Researcher: The surface this nanobody covers on polyhydroxyalkanoic acid synthase is a largely hydrophobic helical patch, bordered by loops and another helix.

The target is: MSRIEILHPHARRPEDVRRLVADIAAKLQERYGVASTADGDDAIRLSGTGIQGRIRMQPGQVQVVAELGLLFSAMKDLVEDEIRRVLREKLG

The starting nanobody is: QVQLVESGGGLVQPGRSLRLSCAASGYTIGYSPLAWYRQAPGKQRELVASILGGDLTNYADSVKGRFTISRDNGKNTVYLQMNSLKPEDTAVYYCNVDDGEYWGQGTQVTVSS

A model of the two together, with the target as the first chain:
């Protein structure tokens, strides 16, 4: 089991951030076969077999945490790199 | 009532190919983590290949470039194409679904002259 944590700073406006985070969640859902659900006003939970994640909107940044099961942990670096790429693509 | 049935194993000469199949019943494999493991006599079971989510694949170094994992959700089946087989690939190959939750009974692959 392993854990990914990414803090991604950005200069986006709060109303834009929600929309962009929803886009990020949709891309990750397609990539990793996870389902997304709202987690209060400031986060999205991502859940799938062998991978549990959360995207939290914080002042001036987005935090992504992922808990990886055995098979996803074997690909941890690839998963982390892909998440960082999606964050950069959407948030700058 | 989940069943995984591996097939396609056998005795082959070095350099030849085999394709293993793992058909699932009682479970829709969908985006579930899928893997092939193998266990040679006297050795621990090792991960050979995995396919996750939207076709993210990973391979053991010893099989990279020679083996390919794939799935066909229409047939509810996962495959392992094994090319350029070597004596070191001799093992019982196991299909695994749902990150270790469900296992097949295994299929023997023997690579020998």
């Amino acid at each position: 089991m392993s854990r990914i944590e990414i803090l991604h700073p950005h200069a986006r406006r709060p109303e834009d951030v929600r929309r962009l985070v929803a886009d990020i969640a949709a891309k990750l859902q397609e990539r990793y076969g996870v389902a997304s659900t709202a987690d209060g006003d400031d986060a999205i939970r991502l859940s799938g077999t062998g991978i549990q994640g959360r995207i939290r909107m914080q002042p001036g940044q987005v935090q992504v945490v992922a808990e990886l099961g055995l098979l996803f942990s074997a690909m941890k670096d690839l998963v982390e790199d892909e998440i960082r790429r999606v964050l950069r693509e959407k948030l700058g | 009532q989940v069943q995984l049935v591996e097939s396609g194993g056998g005795l082959v000469q070095p350099g030849r190919s085999l394709r293993l199949s793992c058909a699932a019943s009682g479970y829709t494999i969908g985006y579930s983590p899928l893997a092939w493991y193998r266990q040679a006599p006297g050795k621990q079971r090792e991960l050979v290949a995995s396919i996750l989510g939207g076709d993210l694949t990973n391979y053991a170094d010893s099989v990279k470039g020679r083996f390919t994992i794939s799935r066909d959700n229409g047939k509810n089946t996962v495959y392992l194409q094994m090319n350029s087989l070597k004596p070191e690939d001799t093992a019982v190959y196991y299909c695994n679904v749902d990150d270790g939750e469900y296992w097949g009974q295994g299929t023997q692959v023997t690579v020998s002259s």

How do they meet?

Modeller: Every structure and outcome here is a computed prediction, with no binding measurements behind it. Numbering runs sequentially along each chain, without an antibody scheme. The binder's CDR1, CDR2 and framework L47 gather around target L71, F72 and M75. CDR2 also reaches target R31 and Y32, while CDR3 hydrogen-bonds to target T49 and the backbone of L70 and L71.

Researcher: Would I regret ordering the binder with Y31F, G54V and N58G?

Modeller: No, predicted binding improves. In CDR2, V54 keeps glycine's backbone hydrogen bond to target R31 and adds packing against it, while G58 largely gives up asparagine's contact with target M75. In CDR1, F31 trades packing on target G33 for glancing contacts with E30 and Y32. No mutation can take sole credit, and all three enter the incumbent, our best design so far.

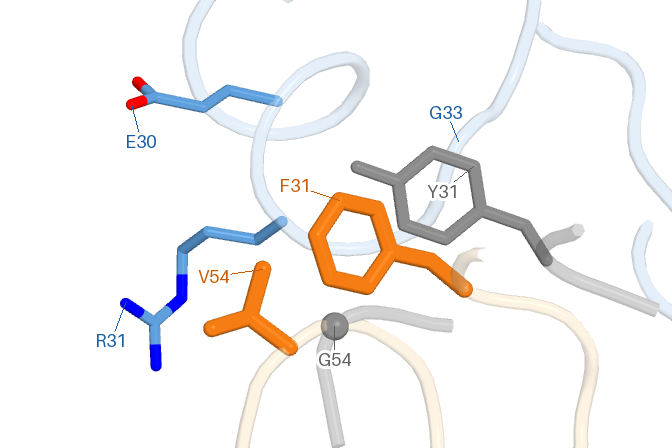
G54V and Y31F near target E30, R31 and G33, with old side chains gray, new ones orange and target residues blue. These views use one predicted model apiece and draw its polar contacts as dashes; some don't hold up in repeat predictions, and the text doesn't count them.

Researcher: Would L34W, L52G and D99P likely compromise the binder's hold?

Modeller: Yes, the predicted loss is large, with no reliable pose. Glycine removes the CDR2 side chain covering target L71, F72 and M75. Proline removes the CDR3 aspartate that hydrogen-bonds to the target backbone, and tryptophan adds bulk in CDR1. Any of these could contribute.

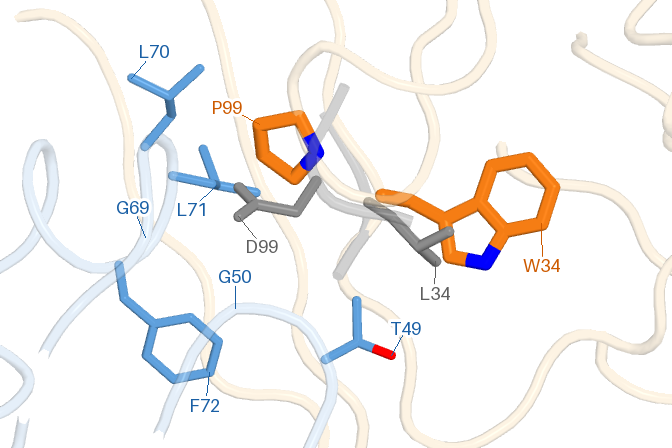
D99P and L34W, overlaid on the earlier pose, near target T49, G50 and G69 to F72.

Researcher: Is the binder improved by T57L?

Modeller: It appears not; the prediction hardly changes. Threonine and leucine both just graze target M75 and L78 from CDR2, so the extra hydrophobic surface finds little use.

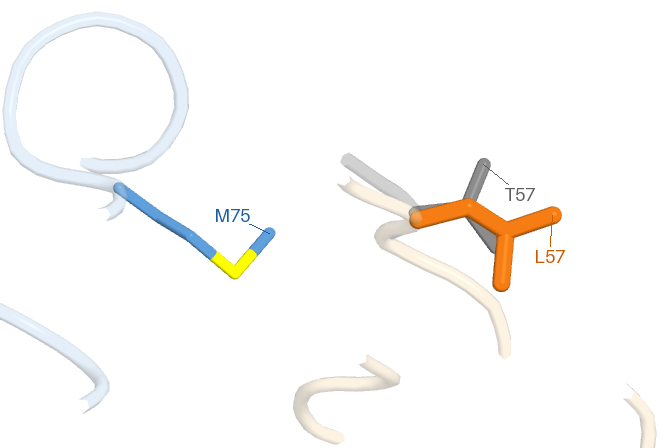
T57L beside target M75.

Researcher: Is L34I something I'd regret ordering?

Modeller: Not really; predicted binding is about the same. Either isomer only brushes target L71. The binder's neighbouring P33 gains packing on target L71 and F72, without a clear benefit.

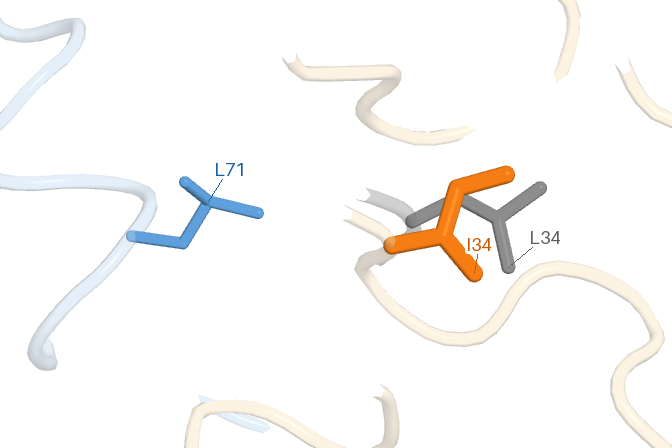
L34I beside target L71.

Researcher: Would G53Y weaken the hold?

Modeller: Yes, severely, in the prediction. This CDR2 glycine lies lightly against target R31 and Y32, and the mutant has no dependable pose. I infer that the ring lacks room, or that the loop needs glycine's flexibility.

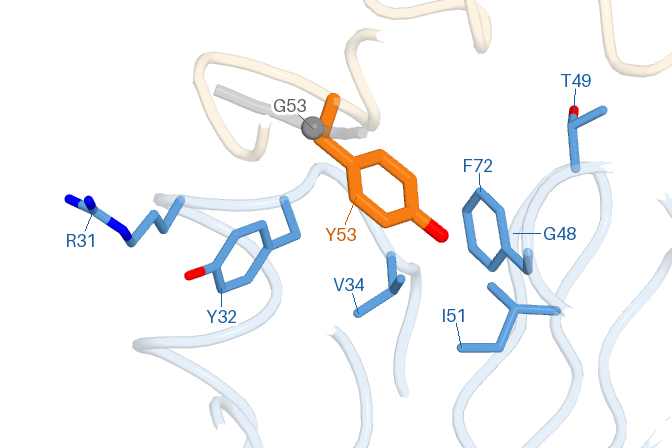
G53Y among target R31, Y32, V34, T49, I51 and F72.

Researcher: Does T57S improve the binder?

Modeller: Apparently not; predicted binding stays level. Serine skims target M75 and L78 as threonine does, suggesting the methyl group is dispensable. Binder F31 gains contacts with target R31, Y32 and G33, to no evident advantage.

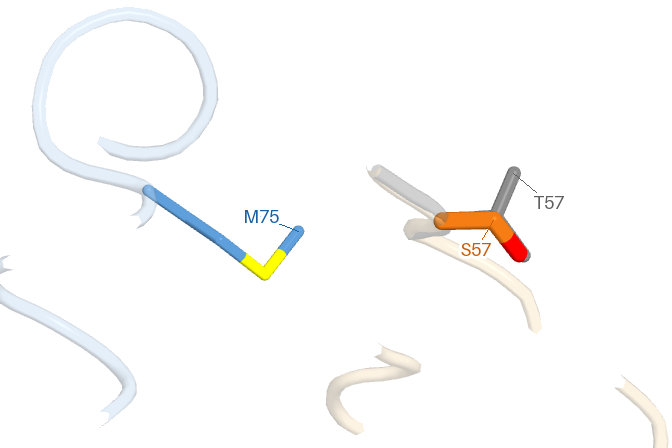
T57S beside target M75.

Researcher: Would I regret A35T?

Modeller: Probably; predicted binding is far worse. The CDR1 alanine packs against target L71, and with threonine no credible complex emerges. A branched, partly polar side chain may not fit where a methyl group meets that leucine.

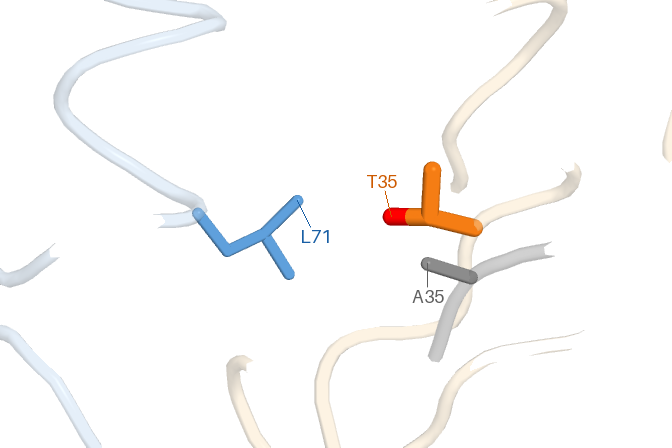
A35T beside target L71.

Researcher: Is T57D likely to compromise the hold?

Modeller: Yes, it is expected to do so badly, and the pose becomes uncertain. Threonine's slight contact with target M75 and L78 hardly accounts for that. Since leucine and serine are tolerated, the likely problem is a negative charge beside this hydrophobic surface.

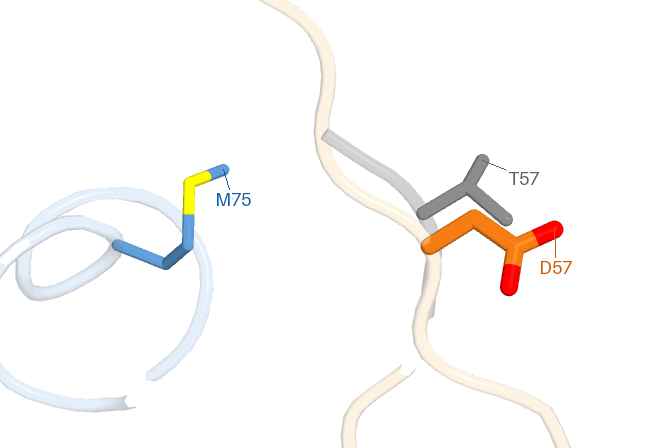
T57D beside target M75.

Researcher: Is the binder better with L34I, S50F and L52V?

Modeller: It appears not; predicted binding worsens. In CDR2, F50 extends serine's contact with target L71 to M75 and L78, but V52 keeps only F72, losing L71 and M75. I34 loses its faint touch on target L71. L34I is neutral alone, which points toward the CDR2 pair without separating them.

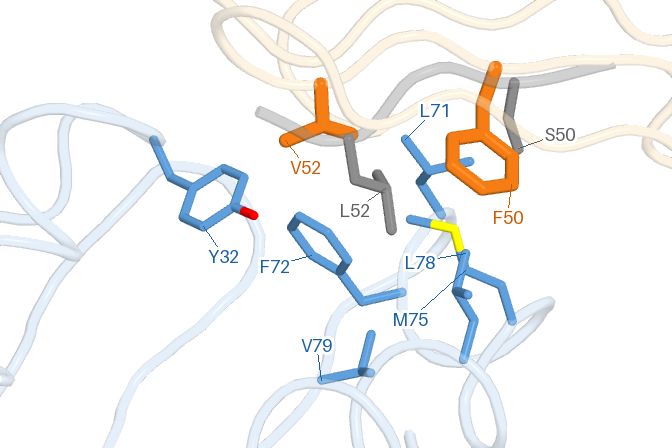
L52V and S50F among target Y32, L71, F72, M75, L78 and V79.

Researcher: Would L52P be an order I'd regret?

Modeller: Probably; predicted binding falls sharply, and the binder finds no convincing placement. Leucine bridges target L71, F72 and M75. Proline presumably cannot match that reach and may also distort CDR2.

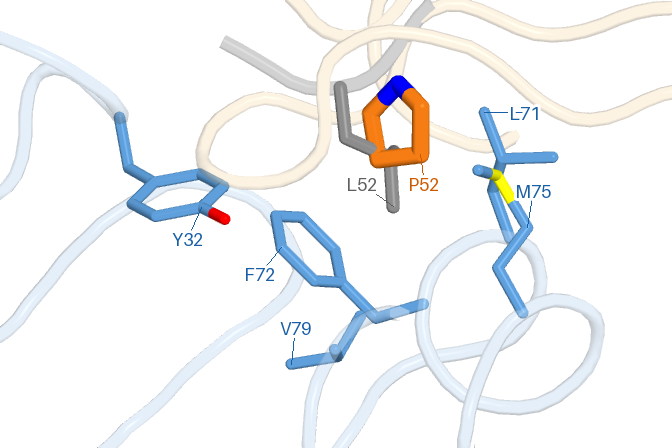
L52P, overlaid on the earlier pose, near target Y32, L71, F72, M75 and V79.

Researcher: Would L52F, G53S and D99Q loosen the hold?

Modeller: Yes, greatly, by prediction, leaving no trustworthy pose. The mutant enlarges the leucine on the hydrophobic patch, adds a side chain near target R31 and Y32, and replaces the backbone-binding aspartate with a longer, neutral amide. Their effects cannot be disentangled.

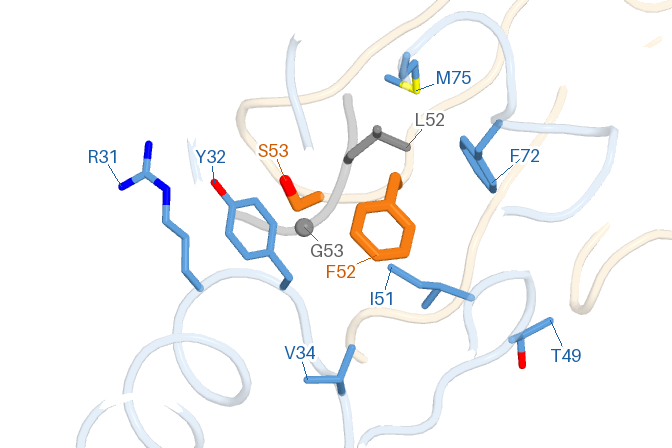
L52F and G53S near target R31, Y32, T49, F72 and M75.

Researcher: Is the binder improved by L34S?

Modeller: It appears so; predicted binding strengthens, and this becomes the incumbent. Serine, like leucine, only grazes target L71. Binder P33 gains packing on target L71 and F72, and binder F31 on G33, while binder S50 leaves L71. A smaller residue may let CDR1 settle, but L34I gives the same P33 contacts without a gain, so contacts alone don't explain it.

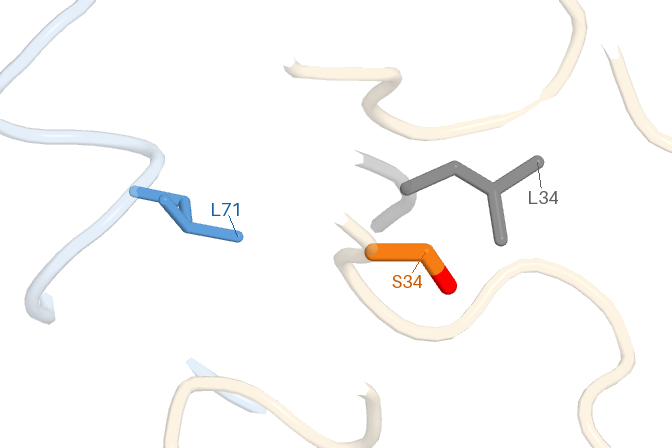
L34S beside target L71.

Researcher: Would I regret S34W?

Modeller: Probably; predicted binding gets worse. Tryptophan makes the same marginal contact with target L71 as serine. Its bulk may instead disturb the binder's own packing beneath CDR1.

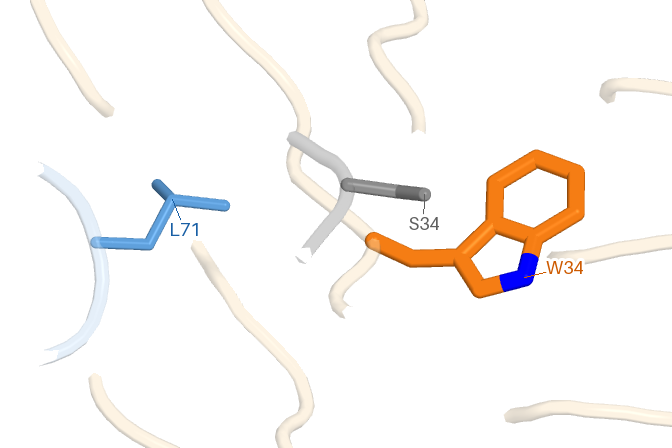
S34W beside target L71.

Researcher: Would D99L compromise the hold?

Modeller: Yes, the modelled hold is much weaker. Leucine packs on target T49, G50 and F72 but cannot reproduce aspartate's hydrogen bonds to the L70 and L71 backbone. The binder gains contacts with target A74, M75 and L78, while its P33 loses T49 and L71. Those hydrogen bonds seem to position the binder in a way that extra packing cannot.

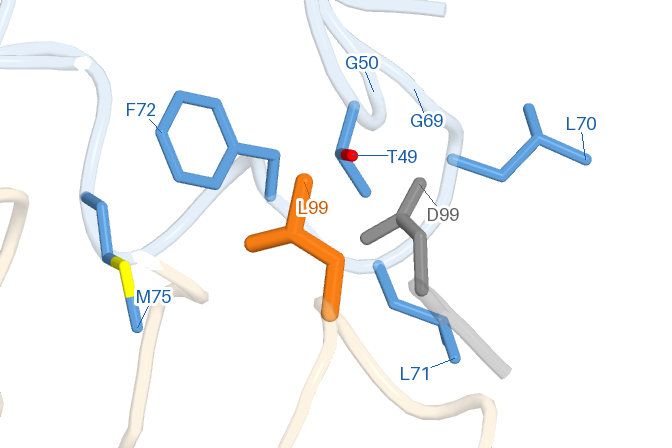
D99L near target T49, G50, G69 to F72 and M75.

Researcher: Does L56V make a better binder?

Modeller: It appears so; predicted binding improves, making this the incumbent. In CDR2, leucine contacts target Y32 and M75, whereas valine contacts R31 and Y32. Binder S32 also picks up target T49. The shorter side chain may sit more comfortably against the helix carrying R31.

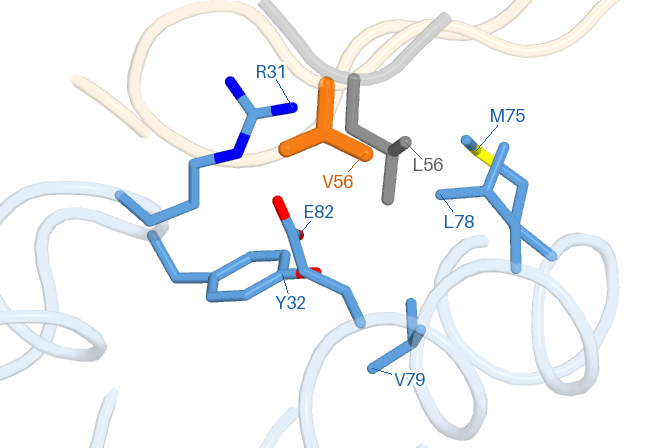
L56V near target R31, Y32, M75, L78, V79 and E82.

Researcher: Is T28N one I'd regret?

Modeller: Not really; predicted binding is essentially unchanged. Neither polar residue makes lasting contact with the target from this part of CDR1.

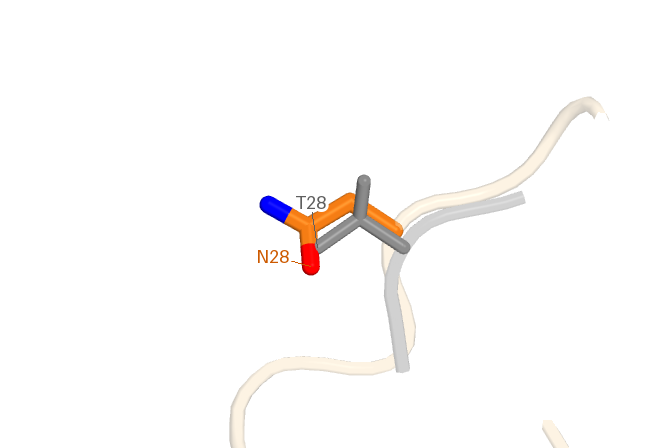
T28N, with no target residue close enough to draw.

Researcher: Would F31Y, S32G and G100S undermine the hold?

Modeller: Yes, the predicted hold weakens. Y31 keeps phenylalanine's packing on target G33, but G32 retains only a trace of serine's contact with T49. In CDR3, S100 loses glycine's light touch on target L70. Binder D98 gains target T49, while framework L47 loses L71. The cause cannot be pinned on one mutation.

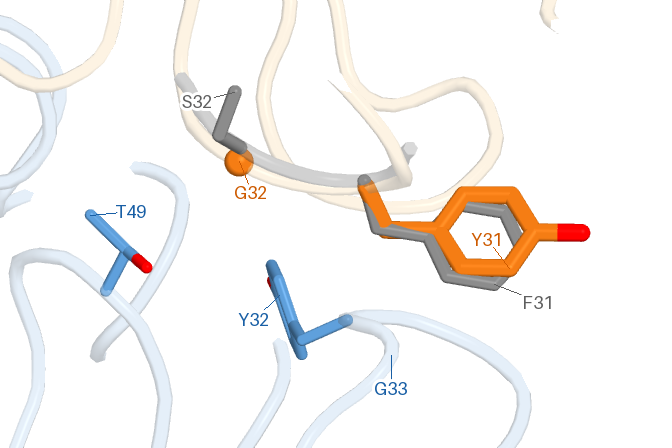
F31Y and S32G near target Y32, G33 and T49.

Researcher: Is the binder improved by G30E?

Modeller: It appears not; the prediction stays about level. Neither residue engages the target from this CDR1 position. Binder S32 loses its packing on target T49, suggesting that contact matters little.

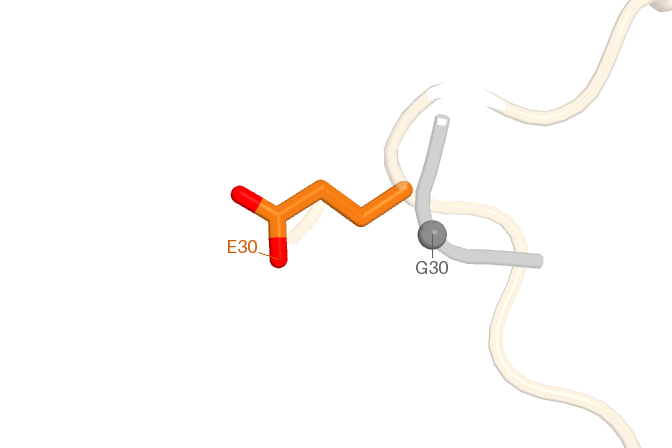
G30E, with no target residue close enough to draw.

Researcher: Which design is best overall?

Modeller: The incumbent carrying Y31F, L34S, G54V, L56V and N58G. It is predicted to bind far better than the start, with a confidently modelled interface.

Its sequence is: QVQLVESGGGLVQPGRSLRLSCAASGYTIGFSPSAWYRQAPGKQRELVASILGVDVTGYADSVKGRFTISRDNGKNTVYLQMNSLKPEDTAVYYCNVDDGEYWGQGTQVTVSS

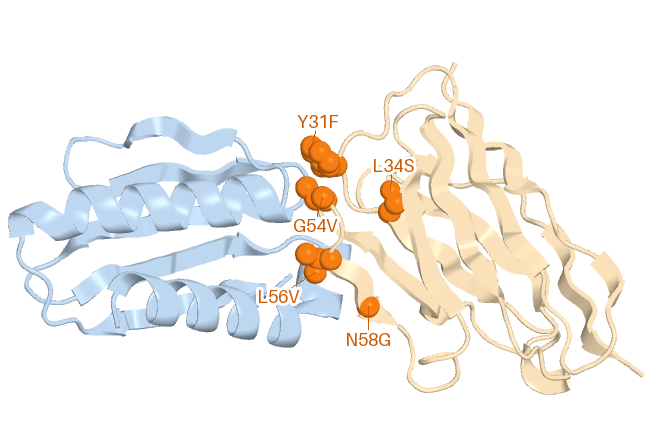
The final complex, with the target pale blue, the binder pale orange and side chains that differ from the start as orange spheres.

Researcher: What does this target want from a binder?

Modeller: The predictions favor a close hydrophobic fit around target L71, F72 and M75, supplied by binder P33, A35, L47 and L52. They favor keeping alanine at 35 and leucine at 52, with aspartate at 99 to hydrogen-bond to the target's L70 and L71 backbone.

At target R31 and Y32, they favor compact hydrophobic residues: binder V56, and V54 with its backbone hydrogen bond, though V54 is never assessed alone. Binder D55 adds a salt bridge to target R31. Serine suits binder position 34, while 28 and 30 tolerate the polar replacements considered.

On the binder, the predictions argue against bulk at 34 or 53, threonine at 35, proline at 52, negative charge at 57, and trading the hydrogen bonds at 99 for hydrophobic contact.